# Fitting a minibinder to a DUF971 domain

How can a small protein cover a surface that is both greasy and acidic? This site on a DUF971 domain-containing protein from the Terrabacteria group mixes tryptophan, leucines and prolines with aspartates and glutamates. A binder must bury the nonpolar groups without leaving charges short of water or partners.

The target sequence is: MKGSSRPVAFDARDRTTAVDLRRVGDKALEVDWKDGSTSVIGLWLIRVSCGCAVCCNELTGEPLLDPDTVPLDIRANRIAPVGNYAITFEWSDGHDTGIYPWELIRELAD

The starting minibinder, 94 residues long, is: SLRIEFDFENRILRVEYGGRVLQVRFDSKEEMEDFQIILYSAINFLKRMRRRGLFEKHYERMKKKQKDWAKNYSPEVRRRLNRIIELVFEALAN

Backbone model:
């Protein structure tokens, strides 16, 4: 589900500046952005998009994680900020090394 | 072109592609919301893989597992969802 509208903004960074974050059941996140839009992003999509060294080849950018190994009902046991620029998760599959910049979260929602 | 419509008031998902129209009525709005999240997550993932030149590999893997998407729904809903999922995958390949 994509954000359906946003106000006209003069600062492109508002598009990837999160102002609020909520869980939607146990399968998705809802993010309000400073540009006035709202995104809903599935947890499975976030998990399979992990860019850490276990999940992604740092030299080539090629995914190492097989998305088929991630259950569709993956849960986020913990969600925590990383500075002001990202979030991290403790996933129900035991994975906890991913850092997800808000730019990535917005890209997954678009 | 592929058209996907979620009508939450009536609990109907309607999908149209290639002159075919398929629909399903969900047993609850919660079930429908859960499926919408899964469907758009998969679509968005495959779009990302296409931009990265990895579409074919990931498409074939997901297509093999597509029956798992509907396994927790009632038999009538599951039958119709499986046909809808097949139509969506057909559309994504073109």
């Amino acid at each position: 589900m994509k954000g359906s509208s946003r106000p006209v903004a003069f600062d492109a960074r508002d598009r990837t500046t999160a102002v609020d974050l909520r869980r939607v059941g146990d399968k998705a996140l809802e993010v309000d952005w400073k540009d006035g839009s709202t995104s809903v992003i599935g947890l499975w999509l976030i998990r399979v998009s992990c860019g850490c060294a276990v999940c992604c080849n740092e030299l080539t950018g090629e995914p190492l994680l097989d998305p088929d190994t991630v259950p569709l009902d993956i849960r986020a046991n913990r969600i925590a900020p990383v500075g002001n620029y990202a979030i991290t998760f403790e996933w129900s599959d035991g994975h906890d090394t991913g850092i997800y910049p808000w730019e990535l979260i917005r890209e997954l929602a678009d | 072109s592929l058209r996907i419509e979620f009508d939450f008031e009536n609990r109907i998902l309607r999908v149209e592609y290639g002159g075919r129209v398929l629909q399903v009525r969900f047993d609850s709005k919660e079930e429908m919301e859960d499926f919408q999240i899964i469907l758009y997550s998969a679509i968005n993932f495959l779009k990302r893989m296409r931009r990265r030149g990895l579409f074919e590999k990931h498409y074939e893997r997901m297509k093999k597992k597509q029956k798992d998407w509907a396994k927790n729904y009632s038999p009538e809903v599951r039958r119709r969802l499986n046909r809808i999922i097949e139509l969506v995958f057909e559309a994504l390949a073109n």

Every structure and outcome here comes from computer modelling, with nothing measured in an assay. All replacements are in the binder, and each mutant is built on and compared with the running best, initially the starting design.

## p.Phe45Glu, p.Arg52Glu and p.Met62Phe

Are these replacements likely to reinforce the interaction?

No, they are predicted to undermine it severely. The mutant cannot be placed reliably, so its contacts are unknown. Binder Phe45, on the first helix, normally lies against target Trp44, Leu45, Val48 and Pro67. A carboxylate plausibly suits that greasy patch poorly, though the other replacements may share the blame.

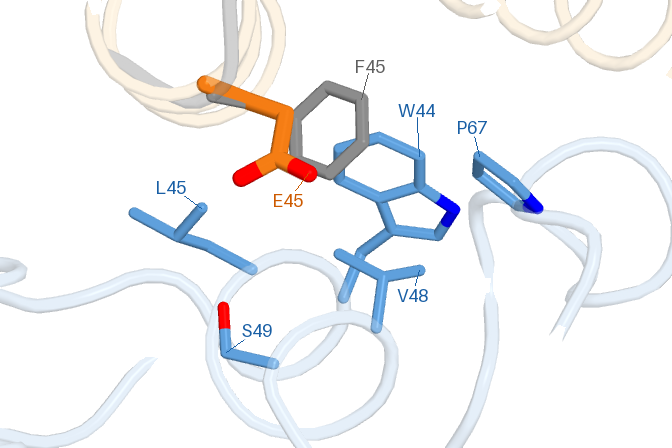
The p.Phe45Glu mutant is overlaid on the earlier pose near target Trp44, Leu45, Val48 and Pro67, with the old side chain gray, the new one orange and target residues blue. Dashes in these pictures mark polar contacts in a single prediction; the discussion ignores those that don't recur across predictions.

## p.His58Tyr

With this replacement, would the binder hold on more firmly?

Yes, far more firmly in the prediction, and it becomes the running best. On the second helix, histidine touches target Pro67, while tyrosine also reaches Pro63. Aromatic faces pack well against proline rings, which probably explains the gain. Binder Arg61 also adds a salt bridge to target Asp68.

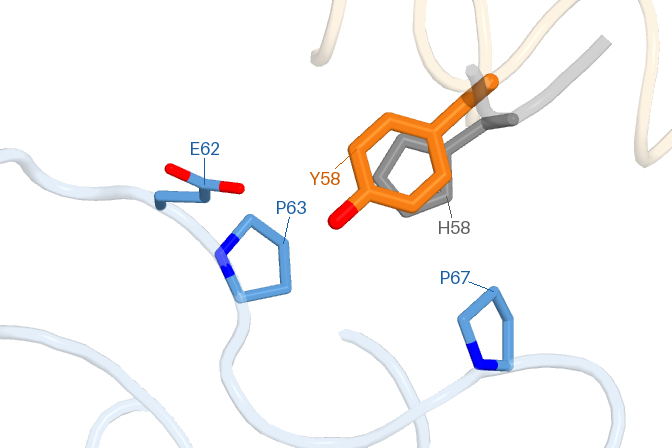
Here p.His58Tyr appears beside target Glu62, Pro63 and Pro67.

## p.Glu33Gly, p.Arg51Lys and p.Arg61Gln

Does this set enhance, reduce or preserve predicted affinity?

It roughly preserves it, and the running best stands. Binder position 33 loses a marginal contact, and 51 loses its salt bridge to target Glu107. Gln61 replaces salt bridges to target Asp66 and Asp68 with hydrogen bonds, suggesting that a neutral polar partner can serve there.

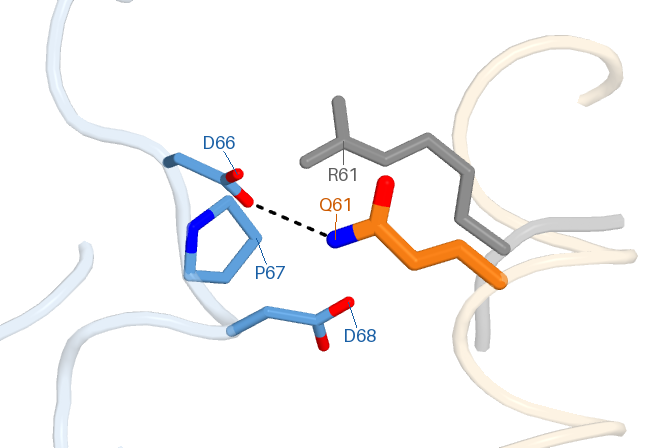
Target Asp66, Pro67 and Asp68 are drawn around p.Arg61Gln.

## p.Leu54Phe

Could you say whether this replacement favours binding?

It is predicted to be neutral and is set aside. Leucine, on the second helix, touches target Glu62, and phenylalanine extends to Gly61 and Pro63. Wider contact with this loop evidently need not bring a gain.

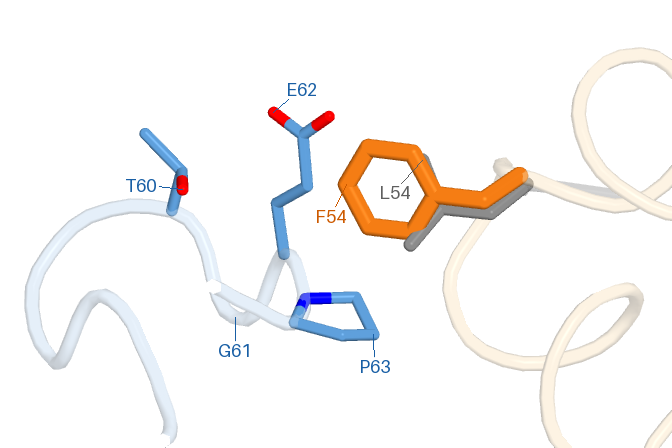
The view shows p.Leu54Phe with target Thr60, Gly61, Glu62 and Pro63.

## p.Phe45Trp, p.Leu54Val and p.Arg61Tyr

Is the interaction likely to be strengthened by this trio?

No, it is predicted to be greatly weakened, and no dependable pose emerges. Tryptophan may crowd the patch beside target Trp44, valine is a poor helix former, and tyrosine cannot form salt bridges with target Asp66 and Asp68. Their effects cannot be separated.

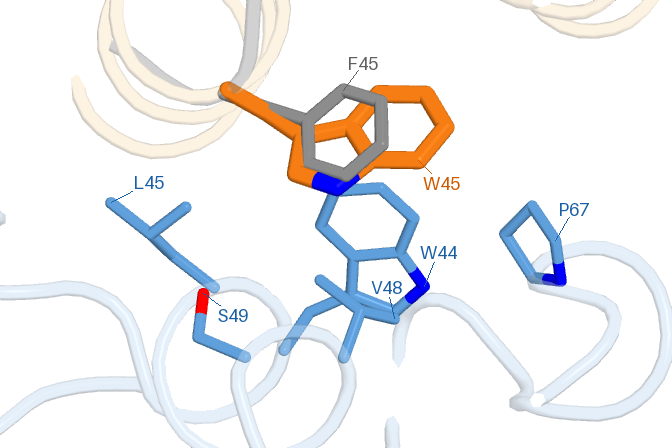
The close-up places p.Phe45Trp among target Trp44, Leu45, Val48 and Pro67.

## p.Leu54Met and p.Lys57Tyr

Would these replacements give a firmer hold?

No, the modelled hold is much looser. Binder Met54 shifts from target Glu62 to Pro63, and Tyr57 makes no lasting contact where lysine paired with Glu62. Binder Met49 also leaves Pro63, and Arg61 loses its bridge to target Asp68. Weaker anchoring along this acidic loop is a plausible cause.

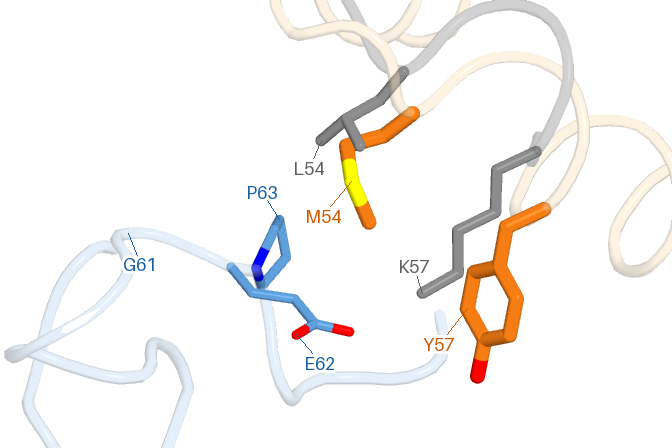
Both p.Leu54Met and p.Lys57Tyr are shown by target Gly61, Glu62 and Pro63.

## p.Tyr58Leu

How should this replacement be classed for predicted affinity?

It is strongly affinity-reducing. Leucine keeps target Pro67 but loses Pro63, as does binder Met49, and fresh packing elsewhere does not compensate. Histidine also missed Pro63, so tyrosine's reach seems to matter more than greasiness alone.

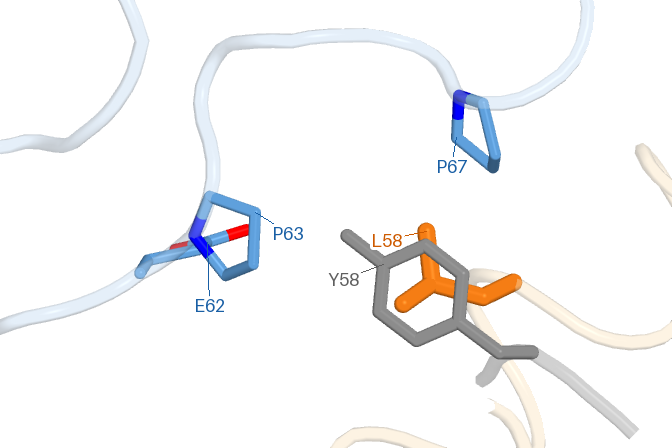
Target Glu62, Pro63 and Pro67 accompany p.Tyr58Leu.

## p.Ala42Phe and p.Asn44Arg

May I ask whether this pair is favourable for binding?

Yes, it is predicted to be favourable and becomes the running best. On the first helix, Phe42 reaches target Trp44 and Leu72, where alanine had no steady contact. Binder Asn44 hydrogen-bonded to the backbone of target Leu108. Arginine instead bonds to the backbone of Val40 and Ala109 and lies against Leu45 and Ala109. Both longer side chains appear to fill unused space, and either could drive the gain.

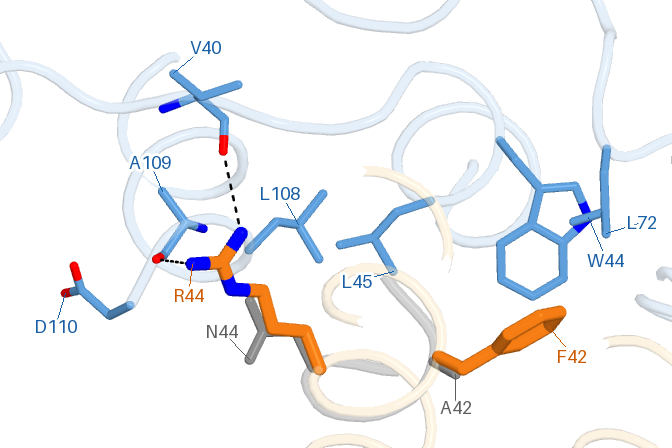
The replacements p.Asn44Arg and p.Ala42Phe appear with target Val40, Trp44, Leu45, Leu72 and Ala109.

## p.Leu54Phe, p.Lys65Arg and p.Trp69Tyr

Are these replacements likely to reinforce the interaction?

Yes, the prediction improves, and all are carried into the running best. Binder Lys65 hydrogen-bonded to the backbone of target Asp68 and Val70. Arginine bonds to that of Pro67 and Val70 and adds a salt bridge to Asp68, as its broad, hydrogen-rich tip allows. Tyr69 keeps target Leu72 but gives up Lys27 and Asp73, while position 54 moves from Pro63 to Glu62. Since p.Leu54Phe alone was neutral earlier, the others may matter more.

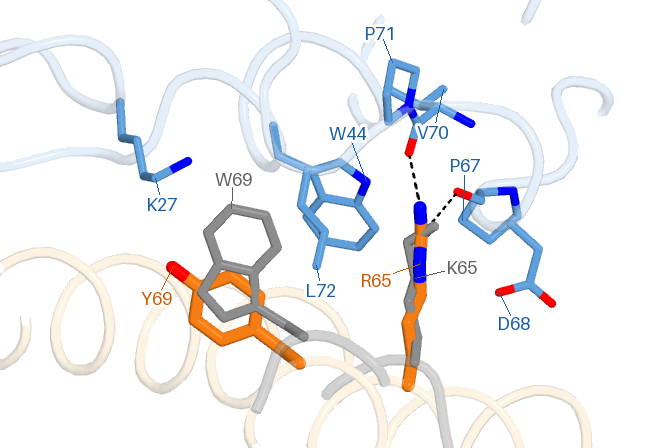
Here p.Lys65Arg and p.Trp69Tyr are seen with target Lys27, Pro67, Asp68, Val70 and Leu72.

## p.Phe42Tyr and p.Met62Asn

Would the binder grip more firmly with this pair?

No, far less firmly according to the model. Binder Tyr42 keeps target Trp44 but loses Leu72. Met62 covered target Trp44 and Pro67, whereas asparagine only grazes Asp68. Both replacements add polarity at a nonpolar surface, the likely problem.

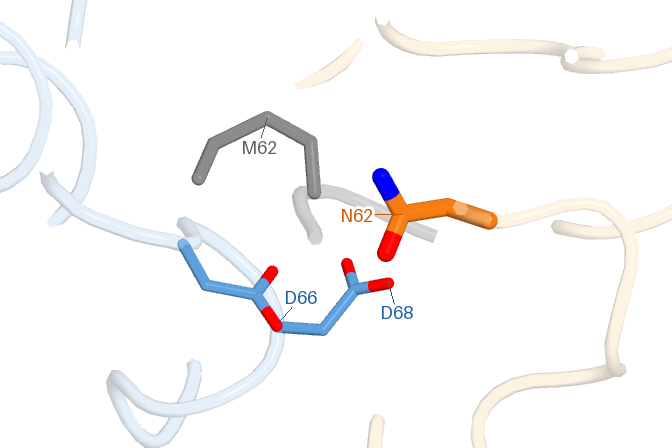
With the old binder overlaid on the new pose, p.Met62Asn is shown near target Asp66 and Asp68.

## p.Phe42Leu, p.Phe45His and p.Arg52Gln

Is this combination expected to raise, lower or maintain affinity?

It lowers predicted affinity sharply. Binder Leu42 no longer reaches target Leu72, His45 trades Pro67 for Leu45, and Gln52 loses a faint contact with Gly61. Binder Ile38 and Arg65 also slip off Leu72. Smaller side chains at 42 and 45 probably cover the hydrophobic centre less well.

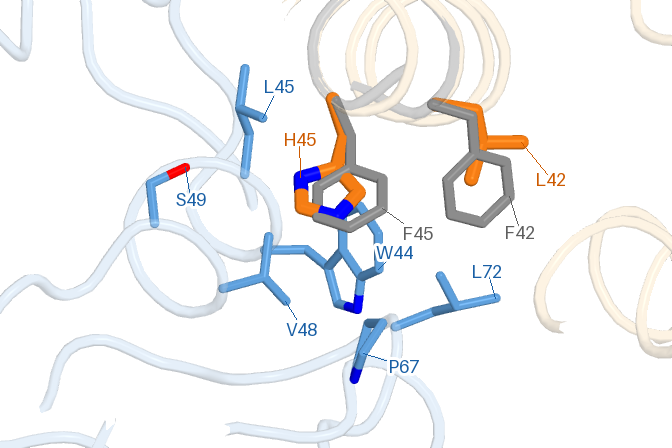
Target Trp44, Leu45, Val48, Pro67 and Leu72 are drawn with p.Phe45His and p.Phe42Leu.

## p.Phe45Tyr

Could you tell me whether this replacement helps binding?

It is predicted neither to help nor to harm, so phenylalanine stays. Tyrosine retains target Trp44, Val48 and Pro67 and adds Leu45. The shared six-membered ring seems to do the work, with room for a hydroxyl.

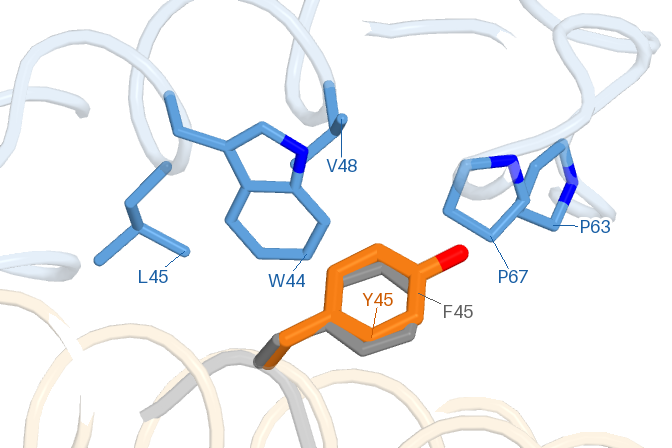
The view shows p.Phe45Tyr among target Trp44, Leu45, Val48, Pro63 and Pro67.

## p.Lys47Arg and p.Arg51Leu

Is this pair likely to strengthen the interaction?

No, the prediction is essentially unchanged, and neither is kept. Binder position 47 loses a glancing contact with target Asp110, and 51 again loses its bridge to Glu107. That bridge may be worth little because water competes for exposed charges.

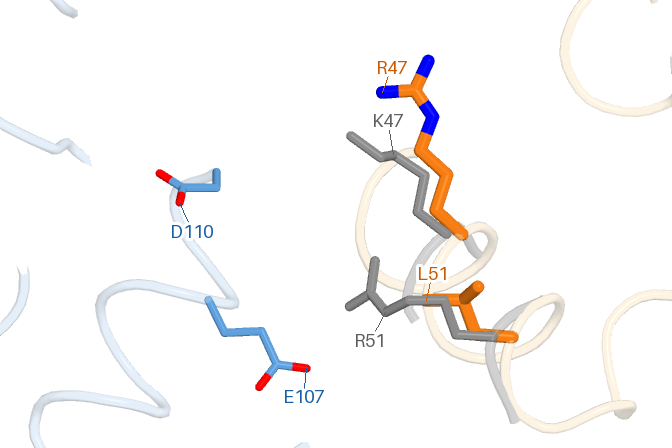
Both p.Arg51Leu and p.Lys47Arg appear with target Glu107 and Asp110.

## p.Ser1Asp and p.Arg48Tyr

Would the hold be firmer with these replacements?

No, it is modelled as about equally firm, leaving the running best in place. Binder position 1 has no steady target contact either way. Tyr48 exchanges a salt bridge with target Glu107 for packing against Ser49, Leu104, Glu107 and Leu108, apparently an even trade.

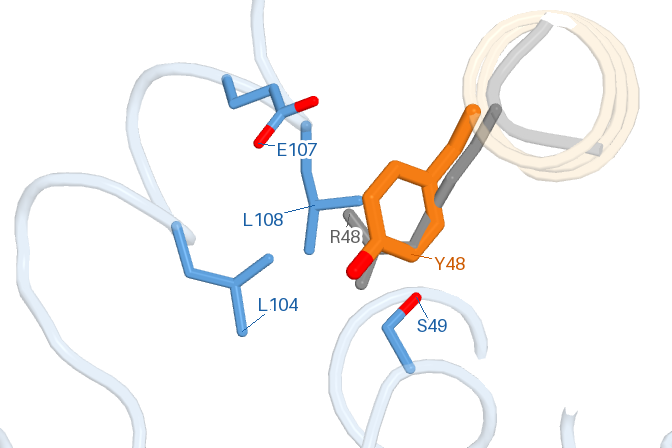
The close-up shows p.Arg48Tyr with target Ser49, Leu104, Glu107 and Leu108.

## p.Phe42Ala and p.Tyr58Asp

Which way does this pair move predicted affinity, if at all?

It reduces it greatly. Binder Ala42 abandons target Trp44 and Leu72, and Asp58 abandons Pro63 and Pro67. Two aromatic anchors go at once, and the aspartate may also be repelled by the acidic loop.

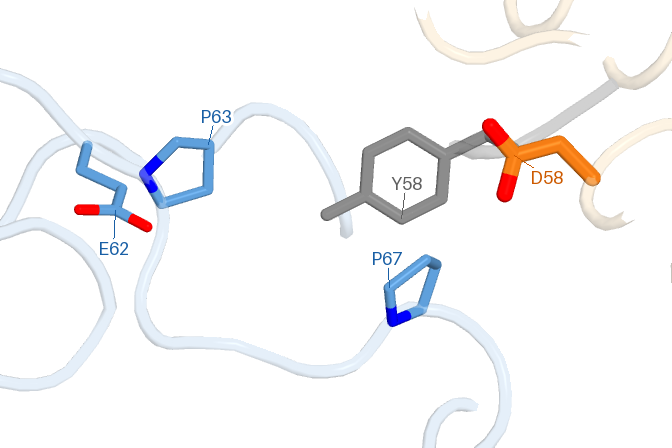
Here p.Tyr58Asp is drawn near target Glu62, Pro63 and Pro67.

## p.Arg65His

May I ask whether this replacement favours binding?

No, it is predicted to be unfavourable. Histidine touches target Trp44, Asp68 and Leu72 but loses the Asp68 salt bridge and the backbone hydrogen bonds to Pro67 and Val70. Being shorter and mostly uncharged, it probably cannot substitute for arginine's polar tip.

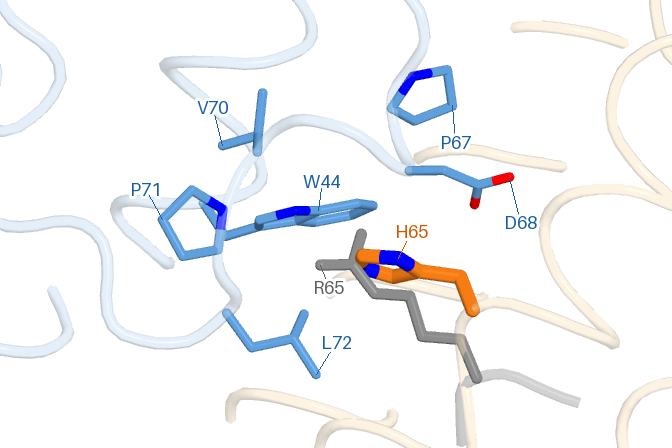
Target Trp44, Pro67, Asp68, Val70 and Leu72 surround p.Arg65His.

## p.Arg65His and p.Tyr69Phe

Are these replacements together likely to reinforce the interaction?

No, they are predicted to undermine it. Binder His65 again lacks arginine's polar bonds, while Phe69 rests on target Leu72 as tyrosine does. The result resembles p.Arg65His alone, suggesting that the hydroxyl at 69 matters little.

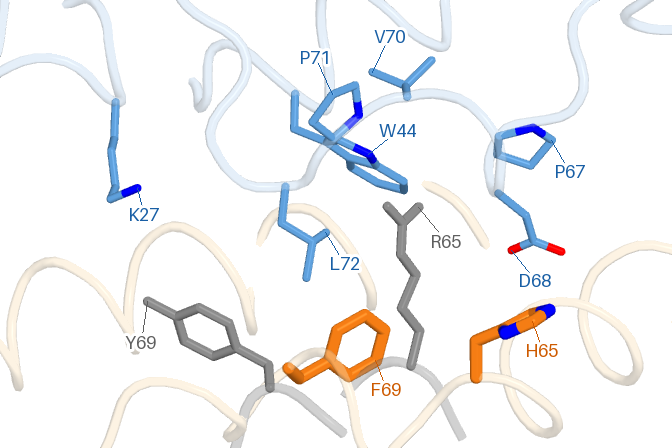
The pair p.Arg65His and p.Tyr69Phe is shown with target Lys27, Asp68, Val70 and Leu72.

## p.Ile37Val, p.Ser41Pro and p.Arg52Lys

Would this mutant hold the target more firmly?

No, its predicted hold is much weaker. Binder Val37 loses target Ala28 and only brushes Lys27, although Lys52 gains a backbone hydrogen bond to Gly61. Pro41 still touches target Trp44, but proline lacks the amide hydrogen a helix needs. Distortion could explain why binder Arg44 loses its bond to target Val40.

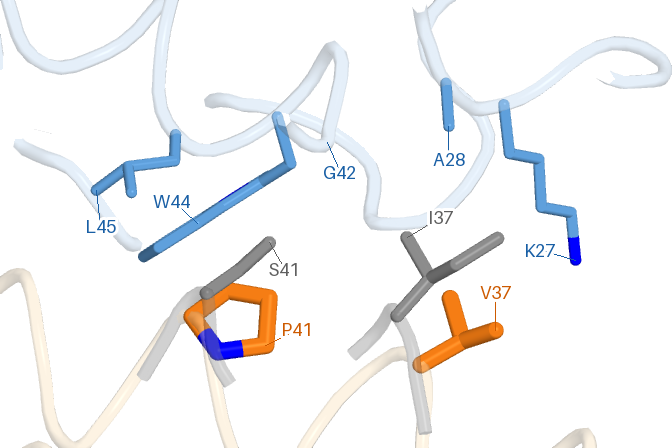
Here p.Ser41Pro and p.Ile37Val appear with target Lys27, Ala28, Gly42 and Trp44.

## p.Ile37Pro, p.Ile38Gly and p.Lys47Tyr

Is this set predicted to enhance, reduce or preserve affinity?

It reduces it heavily. Binder Pro37 keeps target Lys27 but loses Ala28, Gly38 loses Leu72, and Tyr47 makes no lasting contact. Adjacent proline and glycine probably destabilise the first helix as well as removing packing.

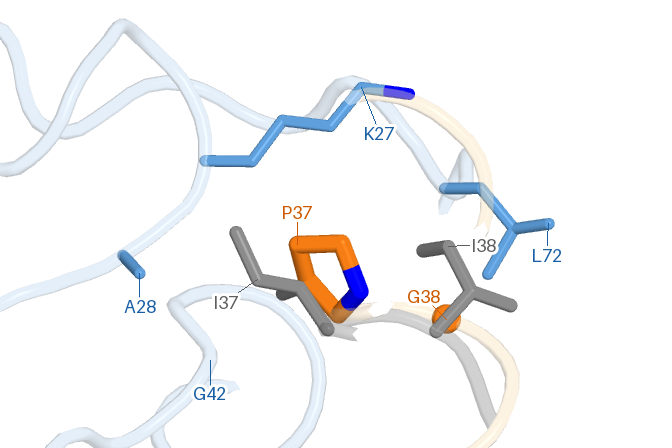
Target Lys27, Ala28, Gly42 and Leu72 are drawn with p.Ile37Pro and p.Ile38Gly.

## The resulting design

The overall best carries p.Ala42Phe, p.Asn44Arg, p.Leu54Phe, p.His58Tyr, p.Lys65Arg and p.Trp69Tyr. It is predicted to bind far better than the start, with a confidently modelled interface.

Its sequence is: SLRIEFDFENRILRVEYGGRVLQVRFDSKEEMEDFQIILYSFIRFLKRMRRRGFFEKYYERMKKRQKDYAKNYSPEVRRRLNRIIELVFEALAN

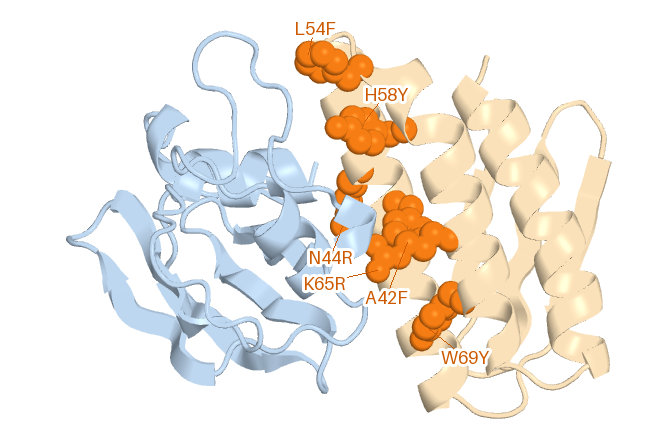
The whole final complex shows the target in pale blue, the binder in pale orange and the side chains that differ from the start as orange spheres.

## What does this target want from a binder?

The predictions favour nonpolar cover over target Trp44, Val48, Pro63, Pro67 and Leu72. Binder Tyr58, spanning the prolines, has the clearest individual support. Position 45 accepts phenylalanine or tyrosine, while Phe42 and Met62 are supported only by combined replacements.

Around that centre, they favour long hydrogen-bond donors: binder Arg65 at target Asp68 and the neighbouring backbone, and probably Arg44 at the backbone of target Val40 and Ala109. Binder Lys57 may be worth keeping opposite target Glu62, whereas the charges at 48, 51 and 61 appear replaceable.

The predictions discourage shrinking the aromatic anchors, placing acidic or small polar side chains on the hydrophobic centre, and putting proline or glycine into the contacting stretch of the first helix.